ThiS is a small bacterial sulfur carrier protein of thiamine biosynthesis. The site considered here spanned its β-strands, neighbouring loops, the end of a helix and the glycine-rich C-terminal tail.

Target sequence: MAHITLNGESYECSASTIEELVAEVGASAKAIALAQNTQVVHAKNWAQTPIKENDEIEILQFVGGG

Starting nanobody: EVQLVESGGGLVKPGGSLRLSCAASGFTFSLYAMAWFRQAPGKEREFVSAIFRSGIRLYVDSVKGRFTISRDNAKNSLYLQMNSLRAEDTAVYYCAAERGVRSEPDSKSYWGQGTLVTVSS

Here is the predicted structure of the unmutated complex.
């Protein structure tokens, strides 16, 4: 497990890649943007982008329109 | 109470410019990611642009080079500068805010009422 910051909050991450993290938090169909350590990670690269201890990750969804 | 109030929409000719503003209240603005979405008649709401808490900016391809998102945390305001406007930019534009995934149960995305932009001859 990696101990990361997710959207400004502590998170114990069992996922190994960004793609797995997005799925773990239930955002696969809804996430529109992701940054890892202040760099945008485009969805095409999520599967091959590893998560490391102390990563700072932001995942945006803007769910529901309401 | 959270409020997002858009302004700056209007009628403009193709090639023209508009600047949209979104005034935010009821939350700590600097802790939120902000975005613009738009919805044209008969279409689904689509992403236009976002600005992360960190200040990183993201745009949908169709507006890159024409639109610029910015925020002023001191004024609790989000902006969208829209240049080289085209007819296909006609839509209601919505301001949105969120803390992001895994936020507290009350940390849903917040949305404004929208401001209409019409690009027409």
């Amino acid at each position: 497990m990696a101990h990361i910051t997710l959207n400004g909050e502590s998170y114990e991450c069992s996922a190994s890649t960004i793609e797995e993290l997005v799925a773990e938090v239930g955002a696969s169909a809804k996430a529109i943007a992701l940054a890892q350590n202040t760099q945008v990670v485009h969805a095409k690269n999520w599967a091959q982008t590893p998560i490391k201890e102390n990563d700072e990750i932001e995942i945006l969804q803007f769910v529901g329109g309401g | 109470e959270v409020q997002l109030v858009e302004s700056g929409g209007g009628l403009v000719k193709p090639g023209g410019s508009l600047r949209l503003s979104c005034a935010a209240s009821g939350f700590t603005f600097s802790l939120y990611a902000m975005a613009w979405f738009r919805q044209a008649p008969g279409k689904e709401r689509e992403f236009v642009s976002a600005i992360f808490r960190s200040g990183i900016r993201l745009y949908v391809d169709s507006v890159k080079g024409r639109f610029t998102i910015s925020r002023d945390n001191a004024k609790n305001s989000l902006y969208l500068q829209m240049n080289s406007l085209r007819a296909e930019d006609t839509a209601v534009y919505y301001c949105a805010a969120e803390r992001g995934v895994r936020s507290e149960p009350d940390s849903k995305s917040y949305w404004g009422q929208g401001t209409l932009v019409t690009v027409s001859s």

Residues were numbered sequentially along each chain, not by an antibody scheme. Initially, the binder's CDR2 lay against the target's strands, while side chains from CDR1, CDR3 and the framework surrounded target F62 in the tail. Each variant was compared with its parent, the best design up to that point. All structures and outcomes came from computation, not from an assay.

The first change, S109I, replaced a CDR3 serine that lay against target F62 and hydrogen-bonded to the backbone of target V63. The prediction was that this variant might well bind about as tightly as the parent, which was retained. Isoleucine kept the F62 contact without the hydrogen bond, and binder W111 left target F62 and G65. New contacts from binder R53 and S54 may have offset these losses.

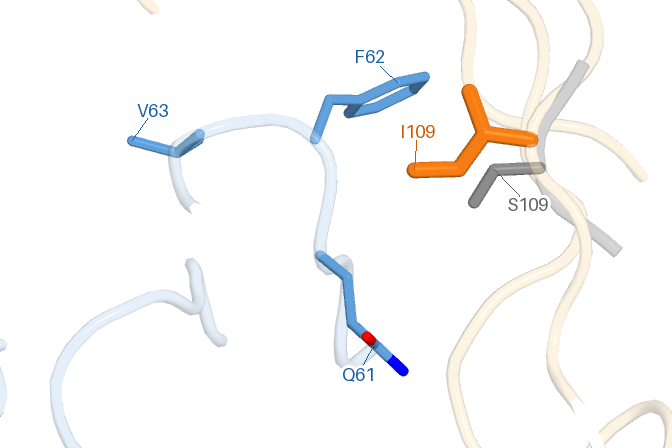
S109I beside target Q61, F62 and V63, with the old side chain gray, the new one orange and target residues blue. Only one of the repeated predictions is pictured each time, with dashes for its possible hydrogen bonds; a bond that most other predictions lack is treated as absent in the text.

F52G+I56P altered CDR2, where F52 had covered target A33, L34, A35, E58 and L60, and I56 had touched target T38. The complex was predicted to form far less readily, and the pair was dropped. The binder could not be placed reliably on the target. Removing a broad aromatic surface or constraining the loop with proline could each have been responsible.

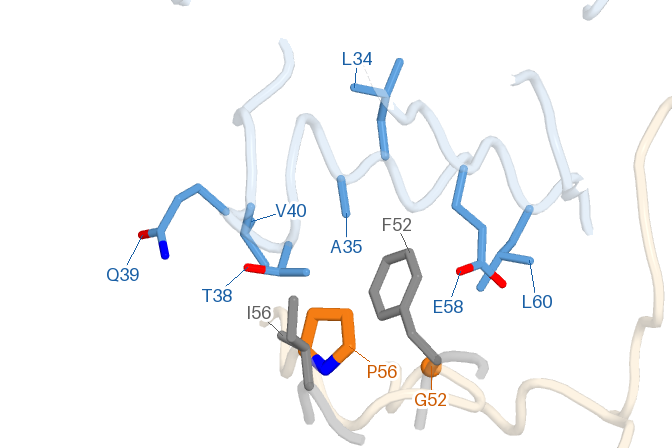
F52G+I56P with target L34, A35, T38, E58 and L60.

I56T+P105M changed the same isoleucine beside target T38, along with a CDR3 proline that had no lasting target contact. Carrying both, the binder formed a stronger predicted interaction and became the parent. T56 still touched T38 and added a hydrogen bond to its backbone, as threonine's hydroxyl allows. M105 made no consistent contact, but nearby binder R102 bonded to the backbone of target L6 and S10, and binder E104 to that of target V25. Either loop could have supplied the gain.

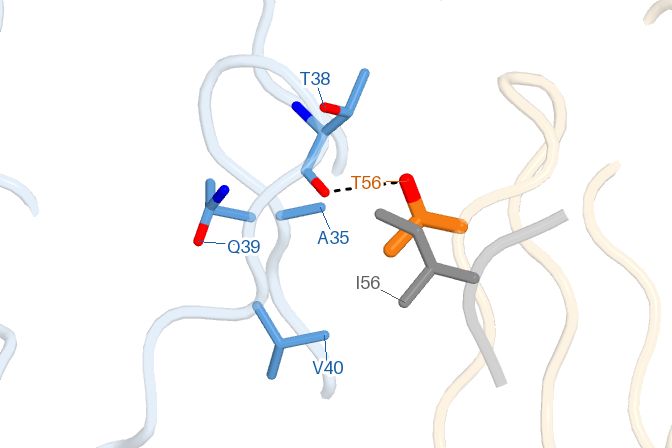
I56T with target A35, T38, Q39 and V40.

E104P+S107L lay within CDR3. E104 had touched target G26 and shared a backbone hydrogen bond with target V25, while S107 had only grazed target Q61 and V63. The pair was expected to improve binding and was carried forward. P104 gave up the hydrogen bond but rested against both V25 and G26, whereas L107 remained at the margin. Binder R45 reached target G65, and binder S109 and W111 packed against target V63. Proline may have stiffened the loop in a useful shape, although its effect was not isolated.

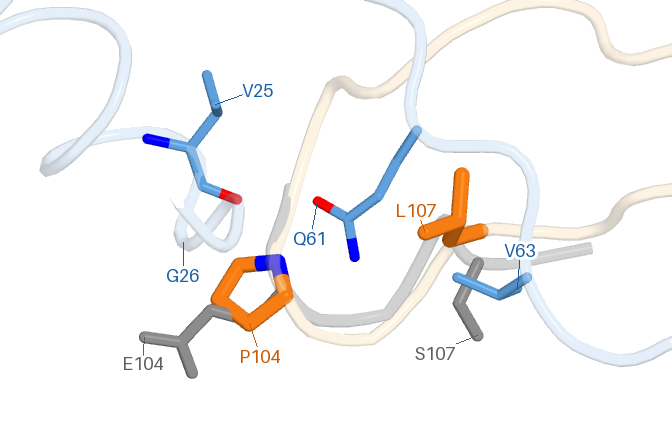
E104P+S107L with target V25, G26, Q61 and V63.

T56N+G100W replaced the threonine bonded to target T38 and a CDR3 glycine that brushed target N7, I59 and L60. This variant was predicted to bind far less tightly than the parent and was set aside. N56 touched T38 without the hydrogen bond. W100 bonded through its backbone to N7 and packed against I59, but its neighbour V101 lost its hold on target N7 and V25. The bulky indole may have displaced CDR3, compounding the loss in CDR2.

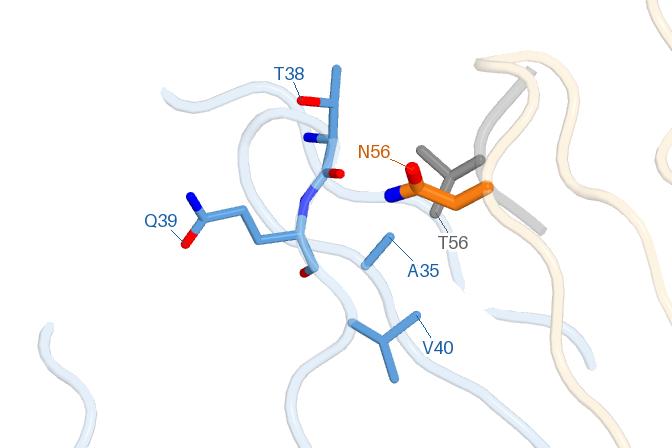
T56N with target A35, T38, Q39 and V40.

R53P+S109F came next. Binder R53 had touched target G8 and E58, bonding to the latter through its own backbone, and S109 had held target F62 and V63. The modelled complex formed far less readily, so the parent stood. P53 only skimmed E58, as might be expected of a residue with no backbone NH to donate. F109 scarcely reached V63, and the packing around target F62 shifted away from binder A96 and E98. Either disturbance could have been costly.

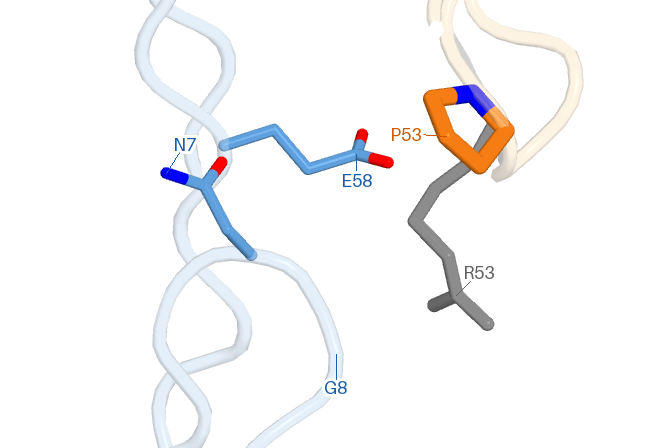
R53P with target N7, G8 and E58.

L58Y exchanged a CDR2 leucine that rested on target A33 and V40. With tyrosine there, the computed interaction was stronger, and the variant became the parent. Y58 preserved both contacts and extended to target H42. Because this change came alone, the gain could be assigned to it, probably because the longer aromatic side chain covered more surface without disturbing its neighbours.

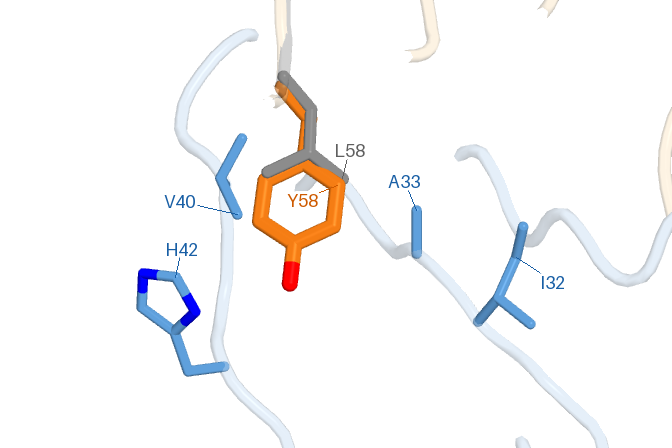
L58Y with target I32, A33, V40 and H42.

A96F enlarged an alanine at the base of CDR3 that touched target F62. It was expected to weaken binding greatly and was not kept. F96 still met F62, but binder A35 no longer did, and binder R45 lost target G65. The added ring probably crowded the pocket that held the target's own phenylalanine, shifting the tail.

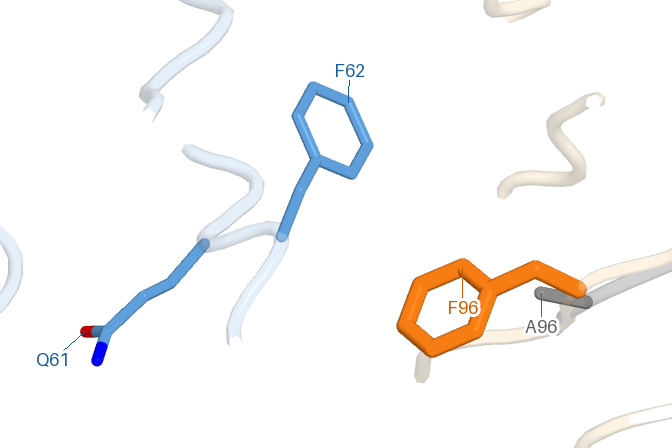
A96F with target Q61 and F62.

A97Q+L107I altered an alanine at the fringe of target F62 and a leucine that, in this parent, packed against target Q61 and V63. The variant was predicted to bind much less tightly and was discarded. Q97 found no stable partner, I107 kept only V63, and binder R45 and R53 lost target G65 and G8, respectively. Isoleucine's branching near the backbone may have spoiled the fit, or the larger glutamine may have moved the loop.

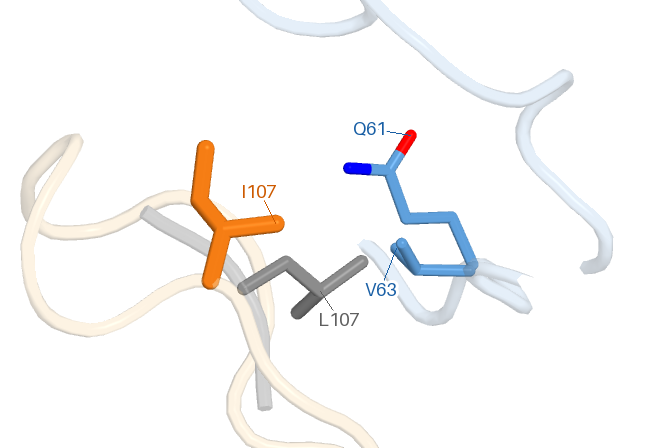
L107I with target Q61 and V63.

R99Y+S109M replaced a CDR3 arginine that formed a salt bridge with target E9, and the serine beside target F62 and V63. The complex was predicted to form much less readily, leaving the parent in place. Y99 touched and hydrogen-bonded to E9 but offered no complementary charge. M109 kept the packing without the bond to V63, and binder R45 and L107 lost tail contacts. Since S109I had shed that bond harmlessly in an earlier parent, the missing salt bridge was a plausible, though unproven, cause.

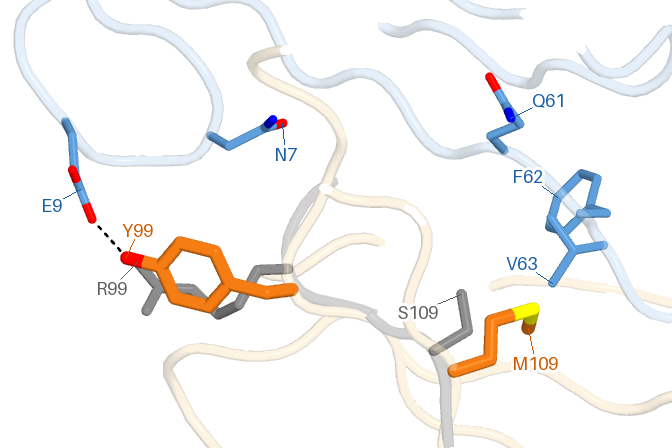
R99Y+S109M with target N7, E9, Q61, F62 and V63.

S54R+R99E changed two binder residues facing acids: S54 had hydrogen-bonded to target E58, and R99 had paired with target E9. Carrying these changes, the binder made a far weaker predicted interaction, and neither was retained. R54 traded E58 for contact with target T38 and a salt bridge with target E56. E99 merely brushed target N7, and binder R102 lost contacts with target L6 and E9. Repulsion between E99 and E9 may have outweighed the new ion pair.

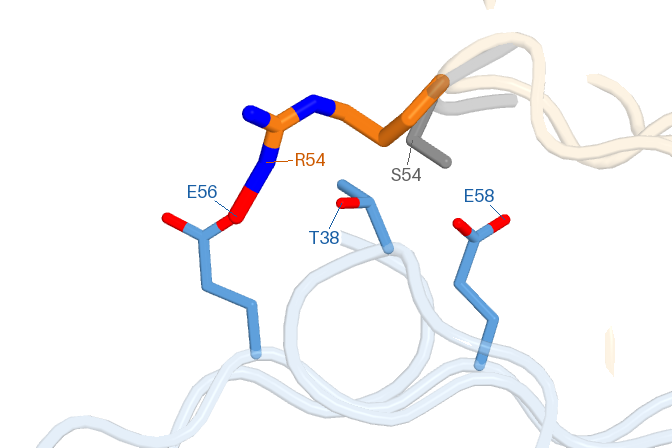
S54R with target T38, E56 and E58.

E98Q neutralized a CDR3 glutamate that lay against target Q61 and F62 and hydrogen-bonded to the backbone of both. This change was expected to weaken binding sharply and was rejected. Q98 kept the packing but only the bond to Q61, while binder R45 lost target G65 and binder L107 lost Q61. A carboxylate can accept hydrogen bonds at two oxygens, whereas an amide has just one, so glutamate probably anchored the tail better.

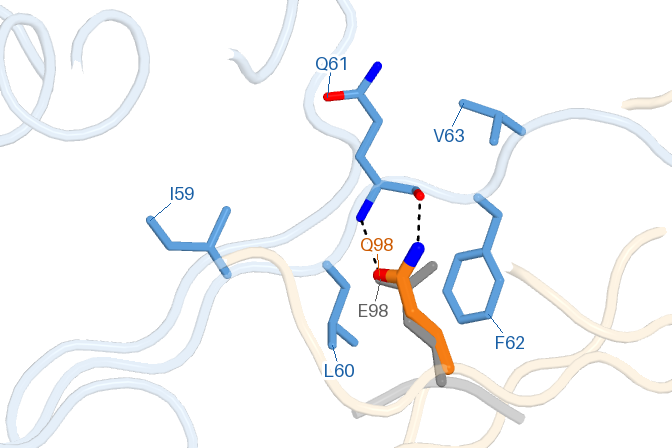
E98Q with target I59, L60, Q61, F62 and V63.

G100V added a side chain to a binder glycine whose backbone, in this parent, bonded to target N7. The prediction was that the variant might well bind less tightly, so glycine stayed. V100 touched N7 without the hydrogen bond, binder R99 lost its salt bridge with target E9, and binder R53 lost packing on target G8 and E58. Valine probably disfavoured a loop conformation open to glycine.

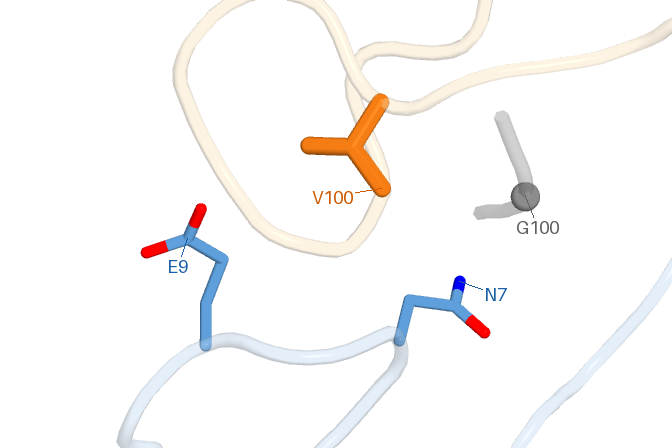
G100V with target N7 and E9, the old binder laid onto the new pose.

T56I+S109D restored the original isoleucine beside target T38 and placed an acid beside target F62 and V63. Both outgoing residues had hydrogen-bonded to the target's backbone. The computed complex formed far less readily, and the parent was kept. I56 retained contact but lost its bond, while D109 retained its bond but lost the packing. Binder R45 and R53 also shed contacts. A charge beside nonpolar residues may have added to the cost of removing threonine's hydroxyl.

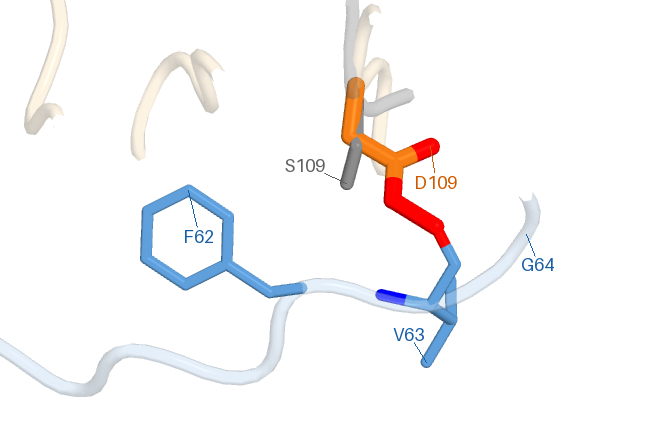
S109D with target F62, V63 and G64.

A35R+S109A changed a CDR1 alanine that touched target F62 and the serine that held target F62 and V63. With this pair, the predicted interaction was much weaker than the parent's, and the variant was dropped. R35 bonded to the backbone of target A31 and Q61 and touched target L60, but no longer packed against F62. A109 hardly met V63, and binder R45 and F47 lost target G65 and I32, respectively. Arginine was probably too large and polar for the pocket, although S109A may have contributed.

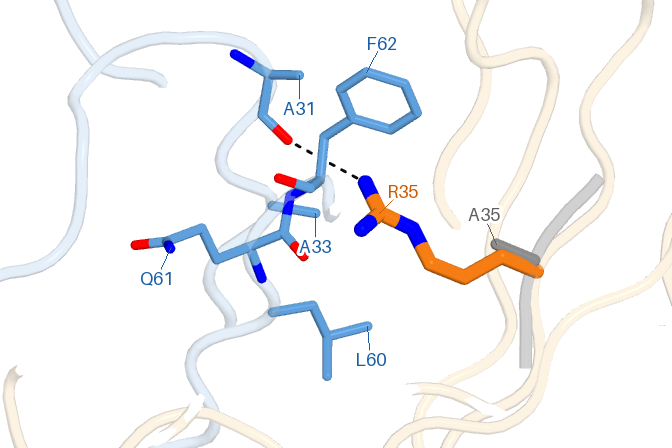
A35R with target A31, A33, L60, Q61 and F62.

F52S+S109Y replaced the binder ring spanning target A33, L34, A35, E58 and L60, together with the serine at target F62 and V63. The pair was expected to weaken binding severely and was not adopted. S52 made only a hydrogen bond to E58. Y109 bonded to the backbone of target Q61 and touched Q61 and F62, while the pocket around F62 rearranged. The new polar contacts probably could not repay the loss of broad hydrophobic packing.

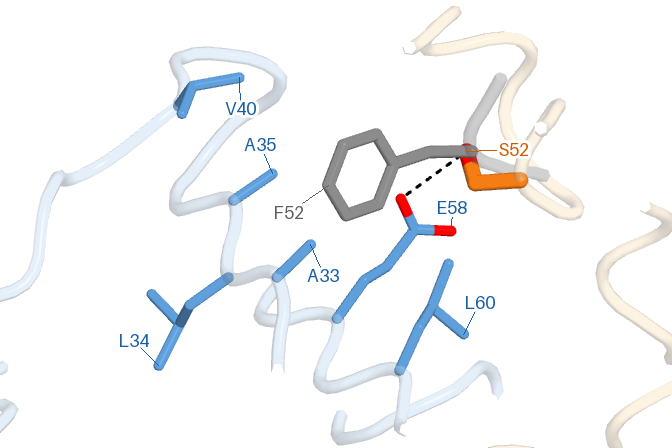
F52S with target A33, L34, A35, V40, E58 and L60.

The best design carried I56T+L58Y+E104P+P105M+S107L. It was predicted to bind far better than the starting nanobody, with a confidently modelled interface.

Final sequence: EVQLVESGGGLVKPGGSLRLSCAASGFTFSLYAMAWFRQAPGKEREFVSAIFRSGTRYYVDSVKGRFTISRDNAKNSLYLQMNSLRAEDTAVYYCAAERGVRSPMDLKSYWGQGTLVTVSS

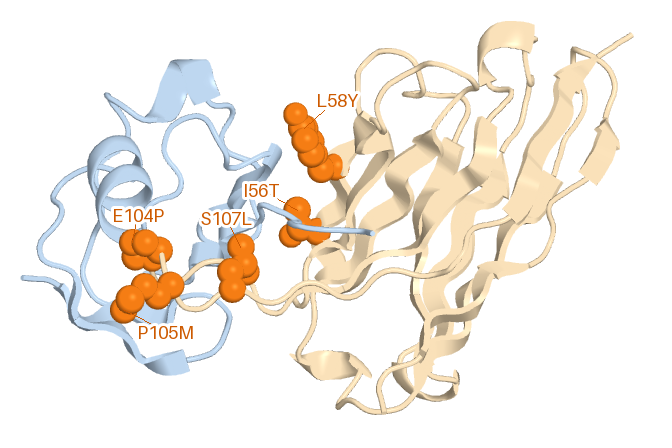
The final complex, with the target pale blue, the binder pale orange and side chains that differ from the start as orange spheres.

Overall, the predictions favoured a binder that enclosed target F62, using small residues at A35 and A96 and aromatic walls at F37 and W111. Binder E98 secured the tail's backbone, with R45, L107 and S109 adding contacts along it. Against the target's strands and adjoining loop, the preferred CDR2 offered aromatics at 52 and 58, a backbone free to hydrogen-bond at 53, and small hydroxyl side chains at 54 and 56. The preferred CDR3 placed R99 and R102 by target E9, G100 and V101 by target N7, and P104 at the end of the target's helix.

Single changes argued most directly for tyrosine at binder position 58 and against bulk at 96, an amide at 98 and branching at 100. Paired changes suggested, less certainly, avoiding a large charged residue at 35, loss of the ring at 52, proline at 53 and loss of the positive charge at 99. Position 109 tolerated isoleucine in the starting design, but no variant that replaced its serine improved predicted binding.